# Mutating a minibinder against a DUF4424 protein

The target was a DUF4424 domain-containing protein from Candidatus Marinimicrobia. Its binding site consisted mainly of strands and neighboring loops, with aromatic, aliphatic and positively charged side chains on offer.

Target sequence: MGRSYSQSFRFYFSGWNFPLRWIWGLWLLPIITFSQPVTFNRERIEVSVINNLSWVKGTYHFVNHGPLDIRHSIYYPFSSANHQSKPLSISVNDLNNQTAIPFTELSGSALFSLLIPGNTEKIFQVVYCQAVPDSTFEYILTTTAAWHKPLEHAEYVVTLHNGYRLKSITLPYDYQSVREDSISYFITRENFMPDTNLEIKWEGNLP

Starting minibinder, 71 residues: SSRIYSVVVKAKNEKGKEGLVQLTFRVDKDGNVSPVAEPIPLDGKLKEKDLPDEWEAEIDLDKLDDGVNFN

A model of the two together, with the target as the first chain:
Amino acid sequence: MGRSYSQSFRFYFSGWNFPLRWIWGLWLLPIITFSQPVTFNRERIEVSVINNLSWVKGTYHFVNHGPLDIRHSIYYPFSSANHQSKPLSISVNDLNNQTAIPFTELSGSALFSLLIPGNTEKIFQVVYCQAVPDSTFEYILTTTAAWHKPLEHAEYVVTLHNGYRLKSITLPYDYQSVREDSISYFITRENFMPDTNLEIKWEGNLP
Amino acid sequence: SSRIYSVVVKAKNEKGKEGLVQLTFRVDKDGNVSPVAEPIPLDGKLKEKDLPDEWEAEIDLDKLDDGVNFN
């Protein structure tokens, strides 16, 4: 026997439908606000720019703080700024189980879901590629899910190949590492609430 | 057994504004549904102030439990 049914449900925001005199009486009580039972605690984002393609490998850590299992849908947006193409390839993987996660590609995003057992951490990875014809790449950092709590730890690694030189970056890097045909820029942040997207501009090949 | 679901829905307010919203709710073993967290606007088309006071959504929990995603 399947557990399949249609449901309607109601949410009430605190205080919206109460008379003002009732609100004054209730204002002295603790305000009960709902908090997300899953927190987005850590990310590592590796961006590689080569041949006017931008490859992104994102690794994300979600924590279920409650005892109940959570089936959590993820909305993963892709920037279309700077004439960035739709993703040319997308993969989504569960790193705890080392399995592929099925996803649906929407216009400008991917939608997938995670089963996160009670009191555990889920680690998943998204790898995608976009064409970047304007020598500029944007990675979206300002998702709605991140607005409620800072990331405990964030790492960003930007590698420019083909003799490309960094022209600008919206997150100041901490240090760089130079190789024969590439330069990597390393960014580490603690208790980080992004207020802008990661945008990278570069210029020309060396002759 | 009880489980929490956090789902993405397309929402439309009384003014006709549309956007994607994350809803989080608990379903107990008897099928009772209760909210767990405030709705989160996802795609920037709706702000928290634009969200409706009450939500209606049709959700197939068996498909969600199987990991099937819907638009």

At the outset, the binder's first strand made backbone hydrogen bonds with target Asp69, Arg71 and Ser73, while other binder residues lay against target Phe9, Phe11 and Pro37. All structures and effects on binding described here came from computation, with none measured experimentally. Each step mutated the template, meaning the best design so far, and was judged against it. Mutations came in groups, so explanations for individual residues are inferences.

## Step 1: Pro52 to Lys, Leu61 to Phe

This pair was predicted to boost binding and became the template. Binder Leu61 had rested on target Tyr5, whereas Phe61, in a shifted pose, met target Phe9 and Phe11. An aromatic ring plausibly suited this nonpolar patch. Binder residue 52 only grazed the target before and after, although its contribution could not be separated.

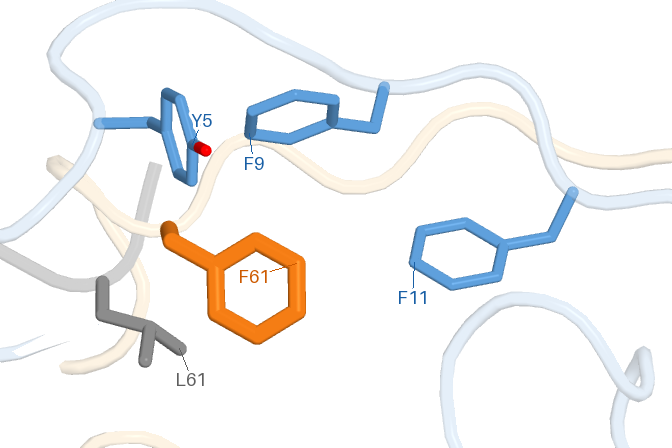
Leu61 to Phe near target Tyr5, Phe9 and Phe11, with the old binder overlaid on the new pose, the old side chain gray, the new orange and target residues blue. Each close-up shows one of several predicted models, with close polar atoms joined by dashes; only those that persist from model to model count as bonds in the text.

## Step 2: Val7 to Leu, Asp43 to Ile, Glu58 to Leu, Asp62 to Glu

Predicted binding was essentially unchanged, and the template stayed. Binder residue 58 traded a salt bridge with target Arg10 for packing against target Ser6 and Gln7. The pose moved and other binder residues reached target Phe11, so the salt bridge was either dispensable or compensated for.

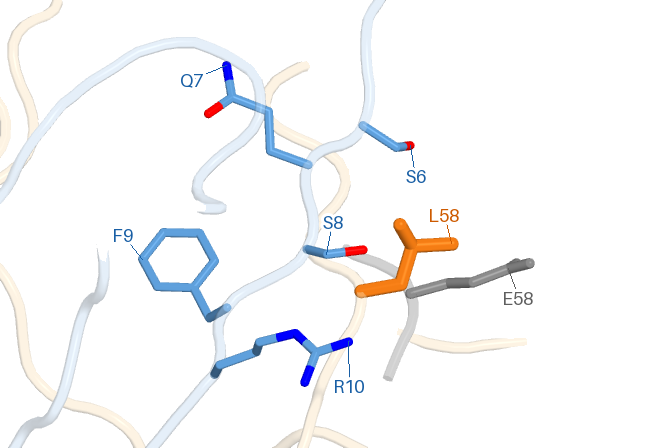
Glu58 to Leu beside target Ser6, Gln7 and Arg10.

## Step 3: Glu48 to Ala, Glu56 to Lys

These mutations were expected neither to help nor to hurt, and were not kept. Binder residue 48 lost its contact with target Trp16, while residue 56 still lay against target Tyr12 in a shifted pose. Glutamate and lysine both have methylene groups that can rest on a ring, perhaps explaining the tolerance for charge reversal.

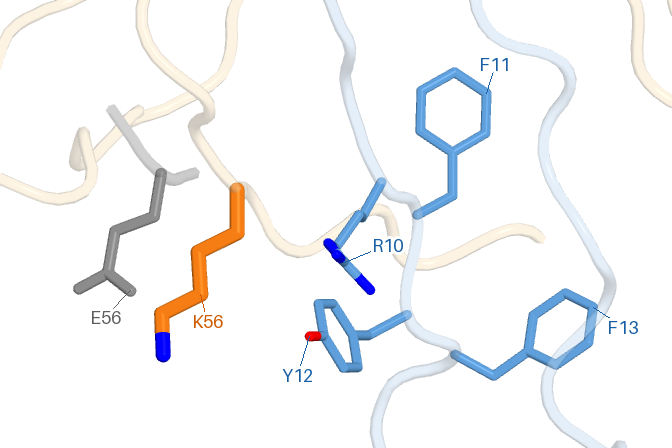
Glu56 to Lys near target Arg10, Phe11, Tyr12 and Phe13.

## Step 4: Ile4 to Glu, Asp30 to Asn, Val36 to Ala, Glu38 to Pro

The combination was computed to be strongly unfavorable and was discarded. The binder could not be placed reliably, leaving its new contacts unknown. In the template, binder Ile4 had nestled among target Pro37, Leu68 and Ile70, with binder Val36 also touching that proline. Putting a charge into this nonpolar patch may have been costly, as may shrinking the valine or constraining the loop with proline.

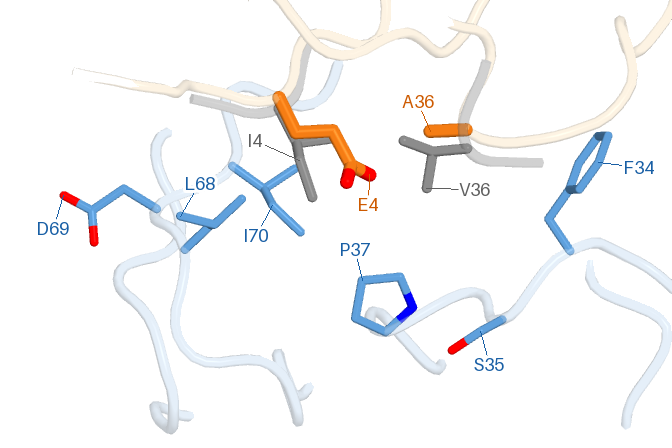
Ile4 to Glu and Val36 to Ala, with target Pro37, Leu68 and Ile70.

## Step 5: Glu38 to Asp, Glu48 to Phe

The computed effect was neutral, so the template stood. Both binder glutamates had touched target Trp16. After a pose shift, binder Asp38 hydrogen-bonded with target Phe34 and Gln36, but Phe48 found no lasting partner. Lost contacts with target Pro37 and Tyr75 may have offset the gains.

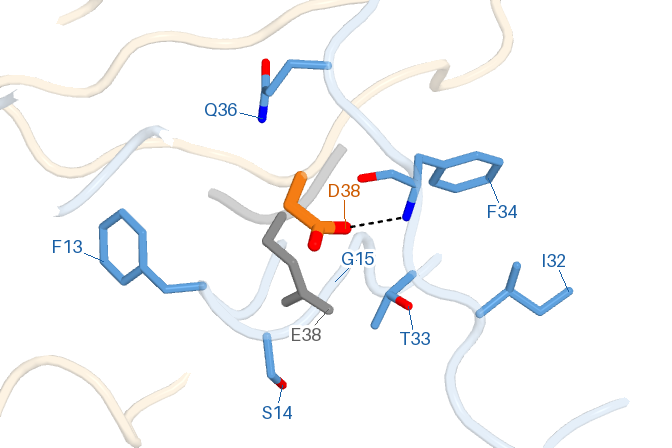
Glu38 to Asp among target Ser14, Thr33, Phe34 and Gln36.

## Step 6: Tyr5 to Glu, Glu56 to Met, Glu58 to Trp, Val68 to His

This set was predicted to diminish binding and was dropped. Binder Glu5 gained a salt bridge with target Arg71, but Trp58 gave up the one with target Arg10 and packed little in return. Binder His68 also lost valine's contact with target Leu111. Because step 2 had tolerated losing the same bridge, poorer nonpolar packing offered a plausible explanation.

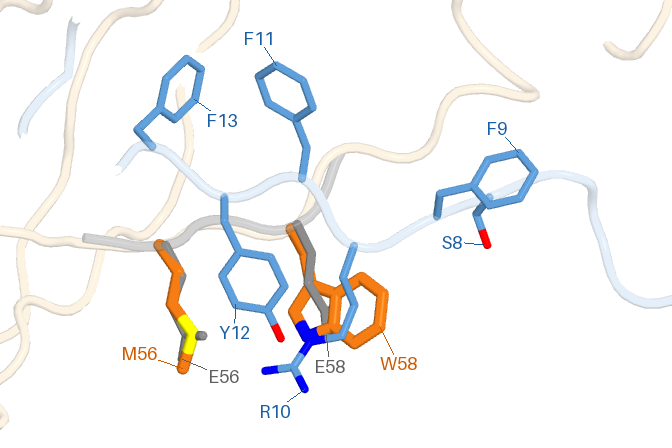
Glu56 to Met and Glu58 to Trp near target Phe9, Arg10 and Tyr12.

## Step 7: Leu20 to Ile, Leu42 to Ala, Glu54 to Tyr, Ala57 to Val

Together these were expected to hurt, and none was retained. In the binder's fourth strand, Ala57 had made a backbone hydrogen bond with target Phe11, whereas valine only packed against it. Shortening binder Leu42 also removed most of its contact with target Tyr75. Either loss could have outweighed the contacts gained elsewhere.

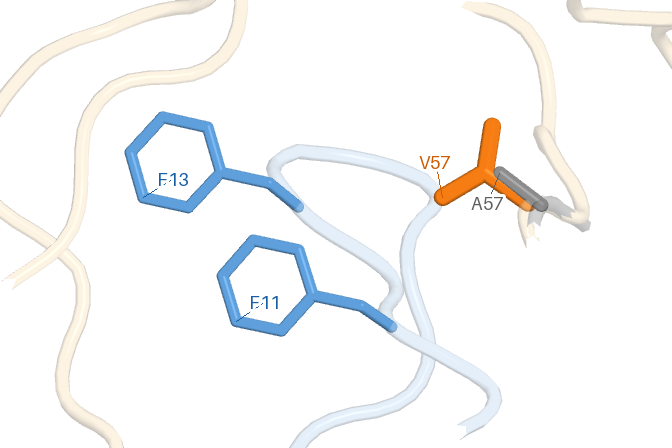
Ala57 to Val beside target Phe11 and Phe13.

## Step 8: Asp53 to Ser, Asp62 to Asn

Removing these two charges left predicted binding about level, and the template was unchanged. Binder Asp53 had brushed target Phe13 and Gly15, and Asp62 had rested on target Ser6. Neither replacement held a steady contact, suggesting that these loop interactions contributed little.

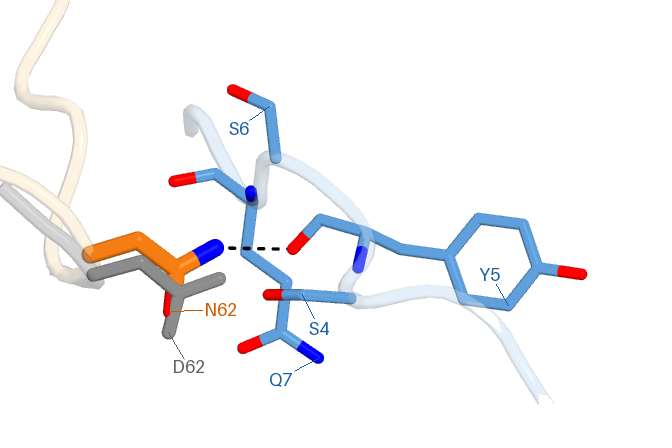
Asp62 to Asn near target Ser4, Tyr5, Ser6 and Gln7.

## Step 9: Thr24 to Val, Glu56 to Ala

The pair was computed to be unfavorable and was set aside. Binder Thr24, in the second strand, had touched target Pro37, but valine, similar in shape and lacking the hydroxyl, lost that contact. Binder Ala56 still reached target Tyr12, though with less surface to offer. Contacts from binder prolines to target Phe34 and Trp16 also disappeared, so the cost may have been distributed.

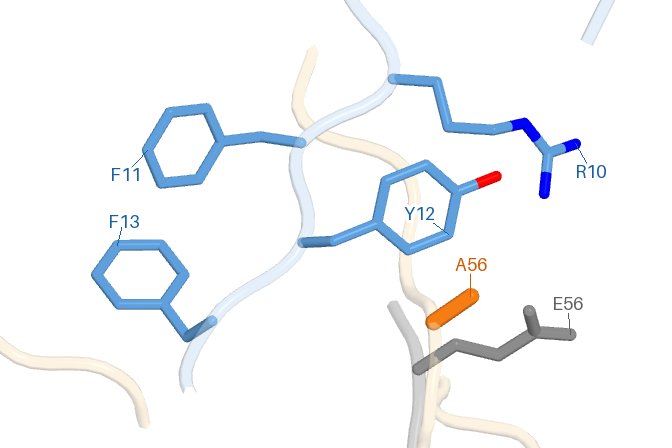
Glu56 to Ala with target Arg10, Phe11, Tyr12 and Phe13.

## Step 10: Phe61 to Gln, Leu64 to Phe

Binding was predicted to diminish, so the template remained. Binder Gln61 made a backbone hydrogen bond with target Gln7 and still touched target Phe9, but no longer reached target Phe11. Binder residue 64 merely skimmed target Arg71 in either form. As in step 1, the result was consistent with this patch preferring an aromatic ring.

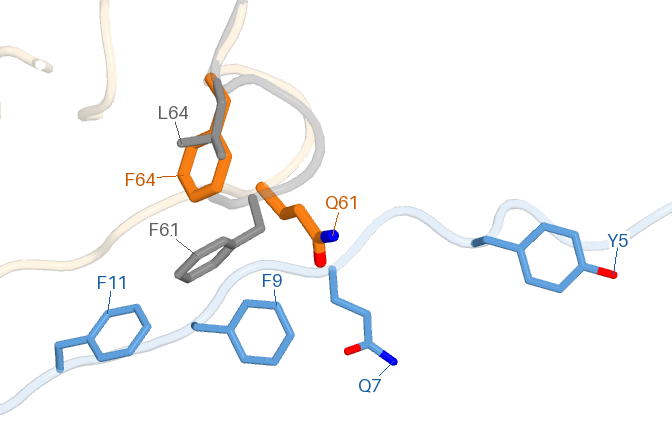
Phe61 to Gln and Leu64 to Phe, with target Gln7, Phe9 and Phe11.

## Step 11: Ile4 to Val, Asp65 to Asn

No appreciable change in binding was predicted, and neither mutation was adopted. Binder Val4 lost target Pro37 but preserved the backbone pairing and the packing against target Leu68 and Ile70. Binder Asn65 gave up a salt bridge with target Arg71. A smaller nonpolar residue apparently sufficed at position 4.

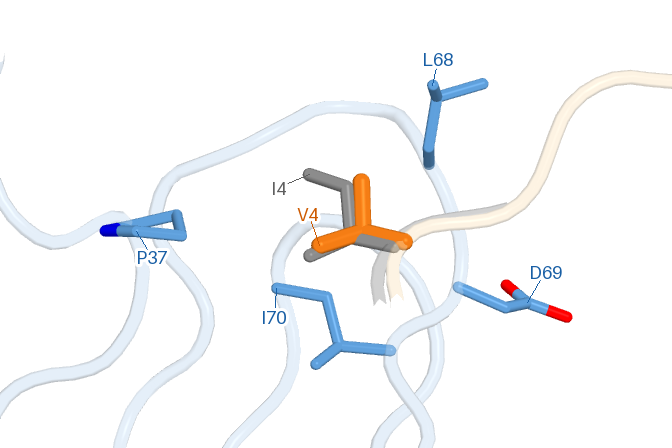
Ile4 to Val among target Pro37, Leu68, Asp69 and Ile70.

## Step 12: Ser1 to Gln, Arg3 to Met, Leu46 to Ile, Glu58 to Asp

These four were expected to help, and all entered the template. Binder Arg3 had sat close to the like charge of target Arg71. Methionine instead packed against that arginine and target Asp69, probably relieving repulsion.

As the pose shifted, binder Ile46 gained a contact with target Phe13, and binder Val21 met target Phe11 and Phe13, so better coverage of these rings may also have contributed. Binder Asp58 exchanged the salt bridge to target Arg10 for a hydrogen bond to target Ser8, while binder residue 1 stayed free of steady contacts.

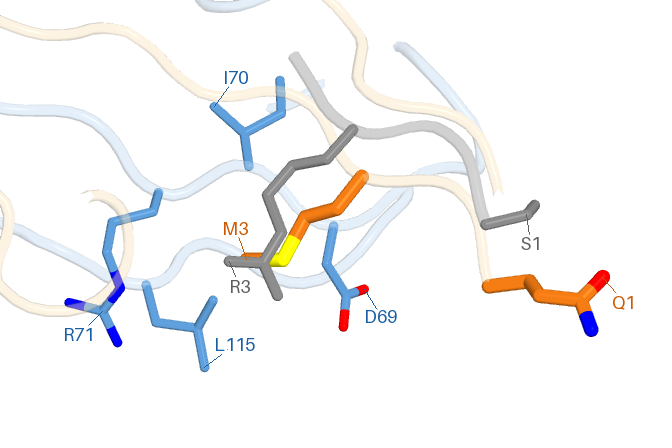
Arg3 to Met and Ser1 to Gln, with target Asp69, Ile70 and Arg71.

## Step 13: Gln22 to Ser, Glu38 to His

This variant was computed to be unfavorable and went no further. Binder Gln22 had hydrogen-bonded to the backbone of target Ser73, a distance serine was presumably too short to span. Binder His38 added hydrogen bonds to the backbone of target Ser14 and Phe34, but these evidently did not rescue the pair.

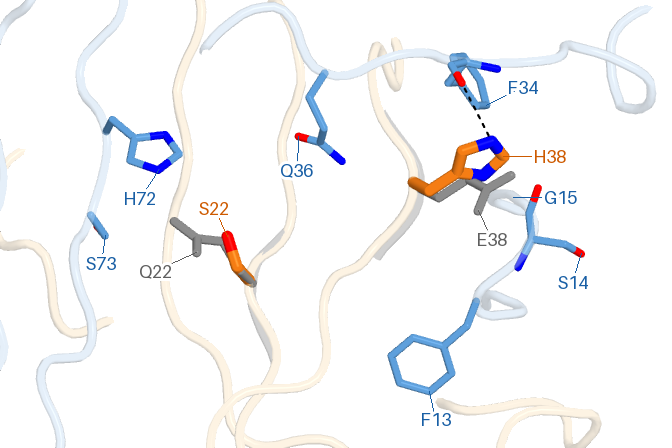
Glu38 to His and Gln22 to Ser, with target Ser14, Phe34 and Ser73.

## Step 14: Arg26 to Glu, Asn69 to Gln

A boost in binding was predicted, and both mutations were carried forward. Binder residue 26 lay against target Leu68 before and after, and binder residue 69 had no steady partner, so their own contacts did not explain the gain. Elsewhere, binder Val8 reached target Tyr75 and binder Asp62 hydrogen-bonded to the backbone of target Tyr5, hinting at an indirect effect.

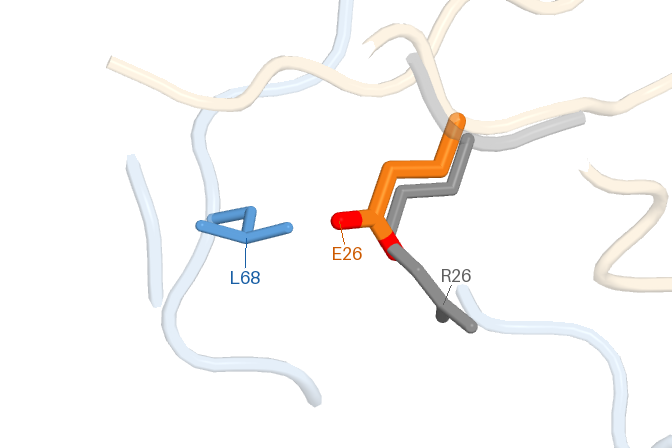
Arg26 to Glu beside target Leu68.

## Step 15: Glu54 to Asp, Ile59 to Ser

The two mutations were expected to hurt severely and were rejected. Binder Glu54 had formed a salt bridge with target Arg10, while Ile59 had paired with the backbone of target Gln7 and packed against target Phe9. Neither replacement held on to the target, and the pose changed. Isoleucine favors strands and provides nonpolar bulk, so serine may have undermined pairing and packing together.

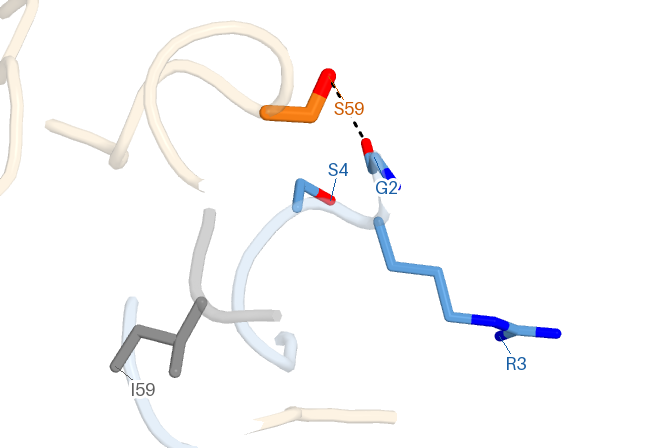
Ile59 to Ser with target Gly2, Arg3 and Ser4, the old binder overlaid on the new pose.

## Step 16: Ala37 to Lys, Pro39 to Ala

These loop mutations were predicted to diminish binding and were not kept. Binder residue 37 moved from target Gln36 to Phe34. Binder Ala39 retained contact with target Phe11 and Phe13 and added backbone bonding to target Ser14. However, neighboring binder residues lost a hydrogen bond to target Gln36 and packing against target Trp147, perhaps because proline had held the loop in shape.

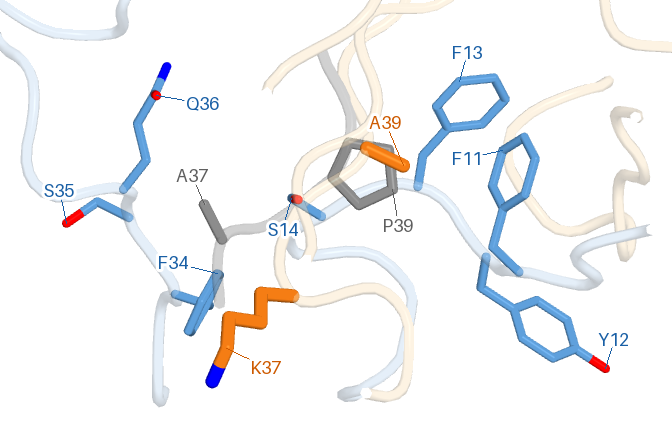
Pro39 to Ala and Ala37 to Lys near target Phe13, Ser14, Phe34 and Gln36.

## Step 17: Leu64 to Arg, Phe70 to Tyr

The computed effect was unfavorable, leaving the template in place. Binder Phe70 had lain against target Leu106 and Leu111, but tyrosine only grazed the former. Its hydroxyl may have been poorly suited to that nonpolar surface. Binder Arg64 lost a marginal contact with target Arg71, whose charge it now shared.

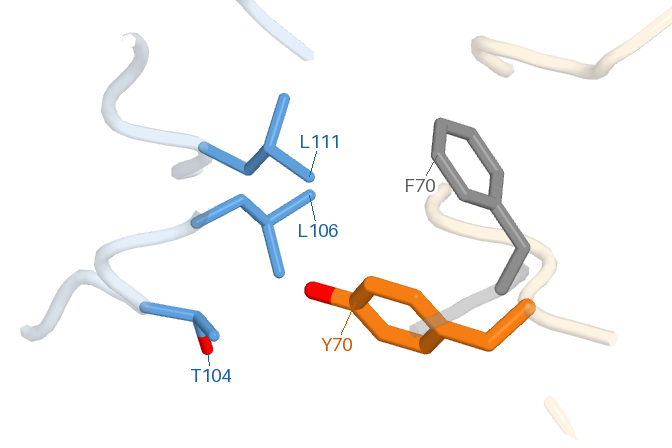
Phe70 to Tyr near target Thr104, Leu106 and Leu111.

## Step 18: Met3 to Lys, Asp60 to Val, Val68 to Met, Phe70 to Trp

This group was predicted to diminish binding sharply and was discarded. Binder Lys3 restored a positive charge and lost contact with target Arg71, while the bulkier Trp70 left target Leu106 and Leu111. In the rearranged pose, binder Val60 met target Leu111 and Met68 moved to target Arg71. Repulsion and poor fit were both plausible causes, in keeping with steps 12 and 17.

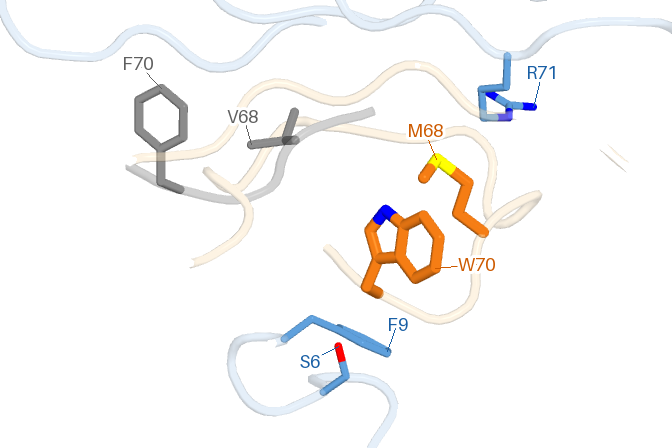
Phe70 to Trp and Val68 to Met with target Ser6, Phe9 and Arg71, the old binder overlaid on the new pose.

## The final design

The best design was the template from step 14, which combined the mutations of steps 1, 12 and 14. It was predicted to bind far better than the starting design, and its interface was modelled with confidence.

Final sequence: QSMIYSVVVKAKNEKGKEGLVQLTFEVDKDGNVSPVAEPIPLDGKIKEKDLKDEWEADIDFDKLDDGVQFN

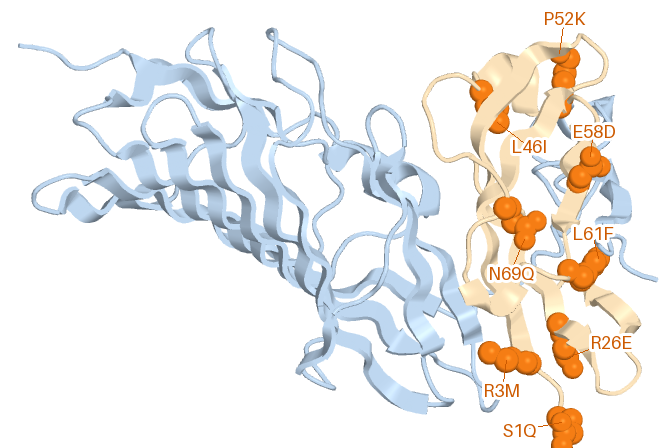
The final complex, with the target pale blue, the binder pale orange and side chains differing from the start as orange spheres.

## What this target wants from a binder

The predictions favored backbone pairing along two stretches of the target. Binder residues 4 and 6 paired with target Asp69, Arg71 and Ser73, while binder residues 55, 57, 59 and 61 paired with target Phe11, Phe9, Gln7 and Tyr5, respectively.

Around this framework, they favored well-fitting nonpolar side chains on the binder: isoleucine or valine at 4 against target Leu68 and Ile70, Ile59 and Phe61 against target Phe9, and Val68 and Phe70 against target Leu111. Binder Val21, Pro39, Ile46 and Trp55 covered target Phe13. The preferred design also had uncharged methionine at 3 beside target Arg71, glutamine at 22 reaching target Ser73, and glutamate at 54 meeting target Arg10.

Though the evidence came from grouped mutations, the predictions argued against a positive charge at binder position 3, a negative charge at 4, polar residues at 59 or 61, larger rings at 70, shortening Gln22 and replacing Pro39. Added hydrogen bonds or salt bridges did not reliably improve predicted binding when existing packing was lost along the way.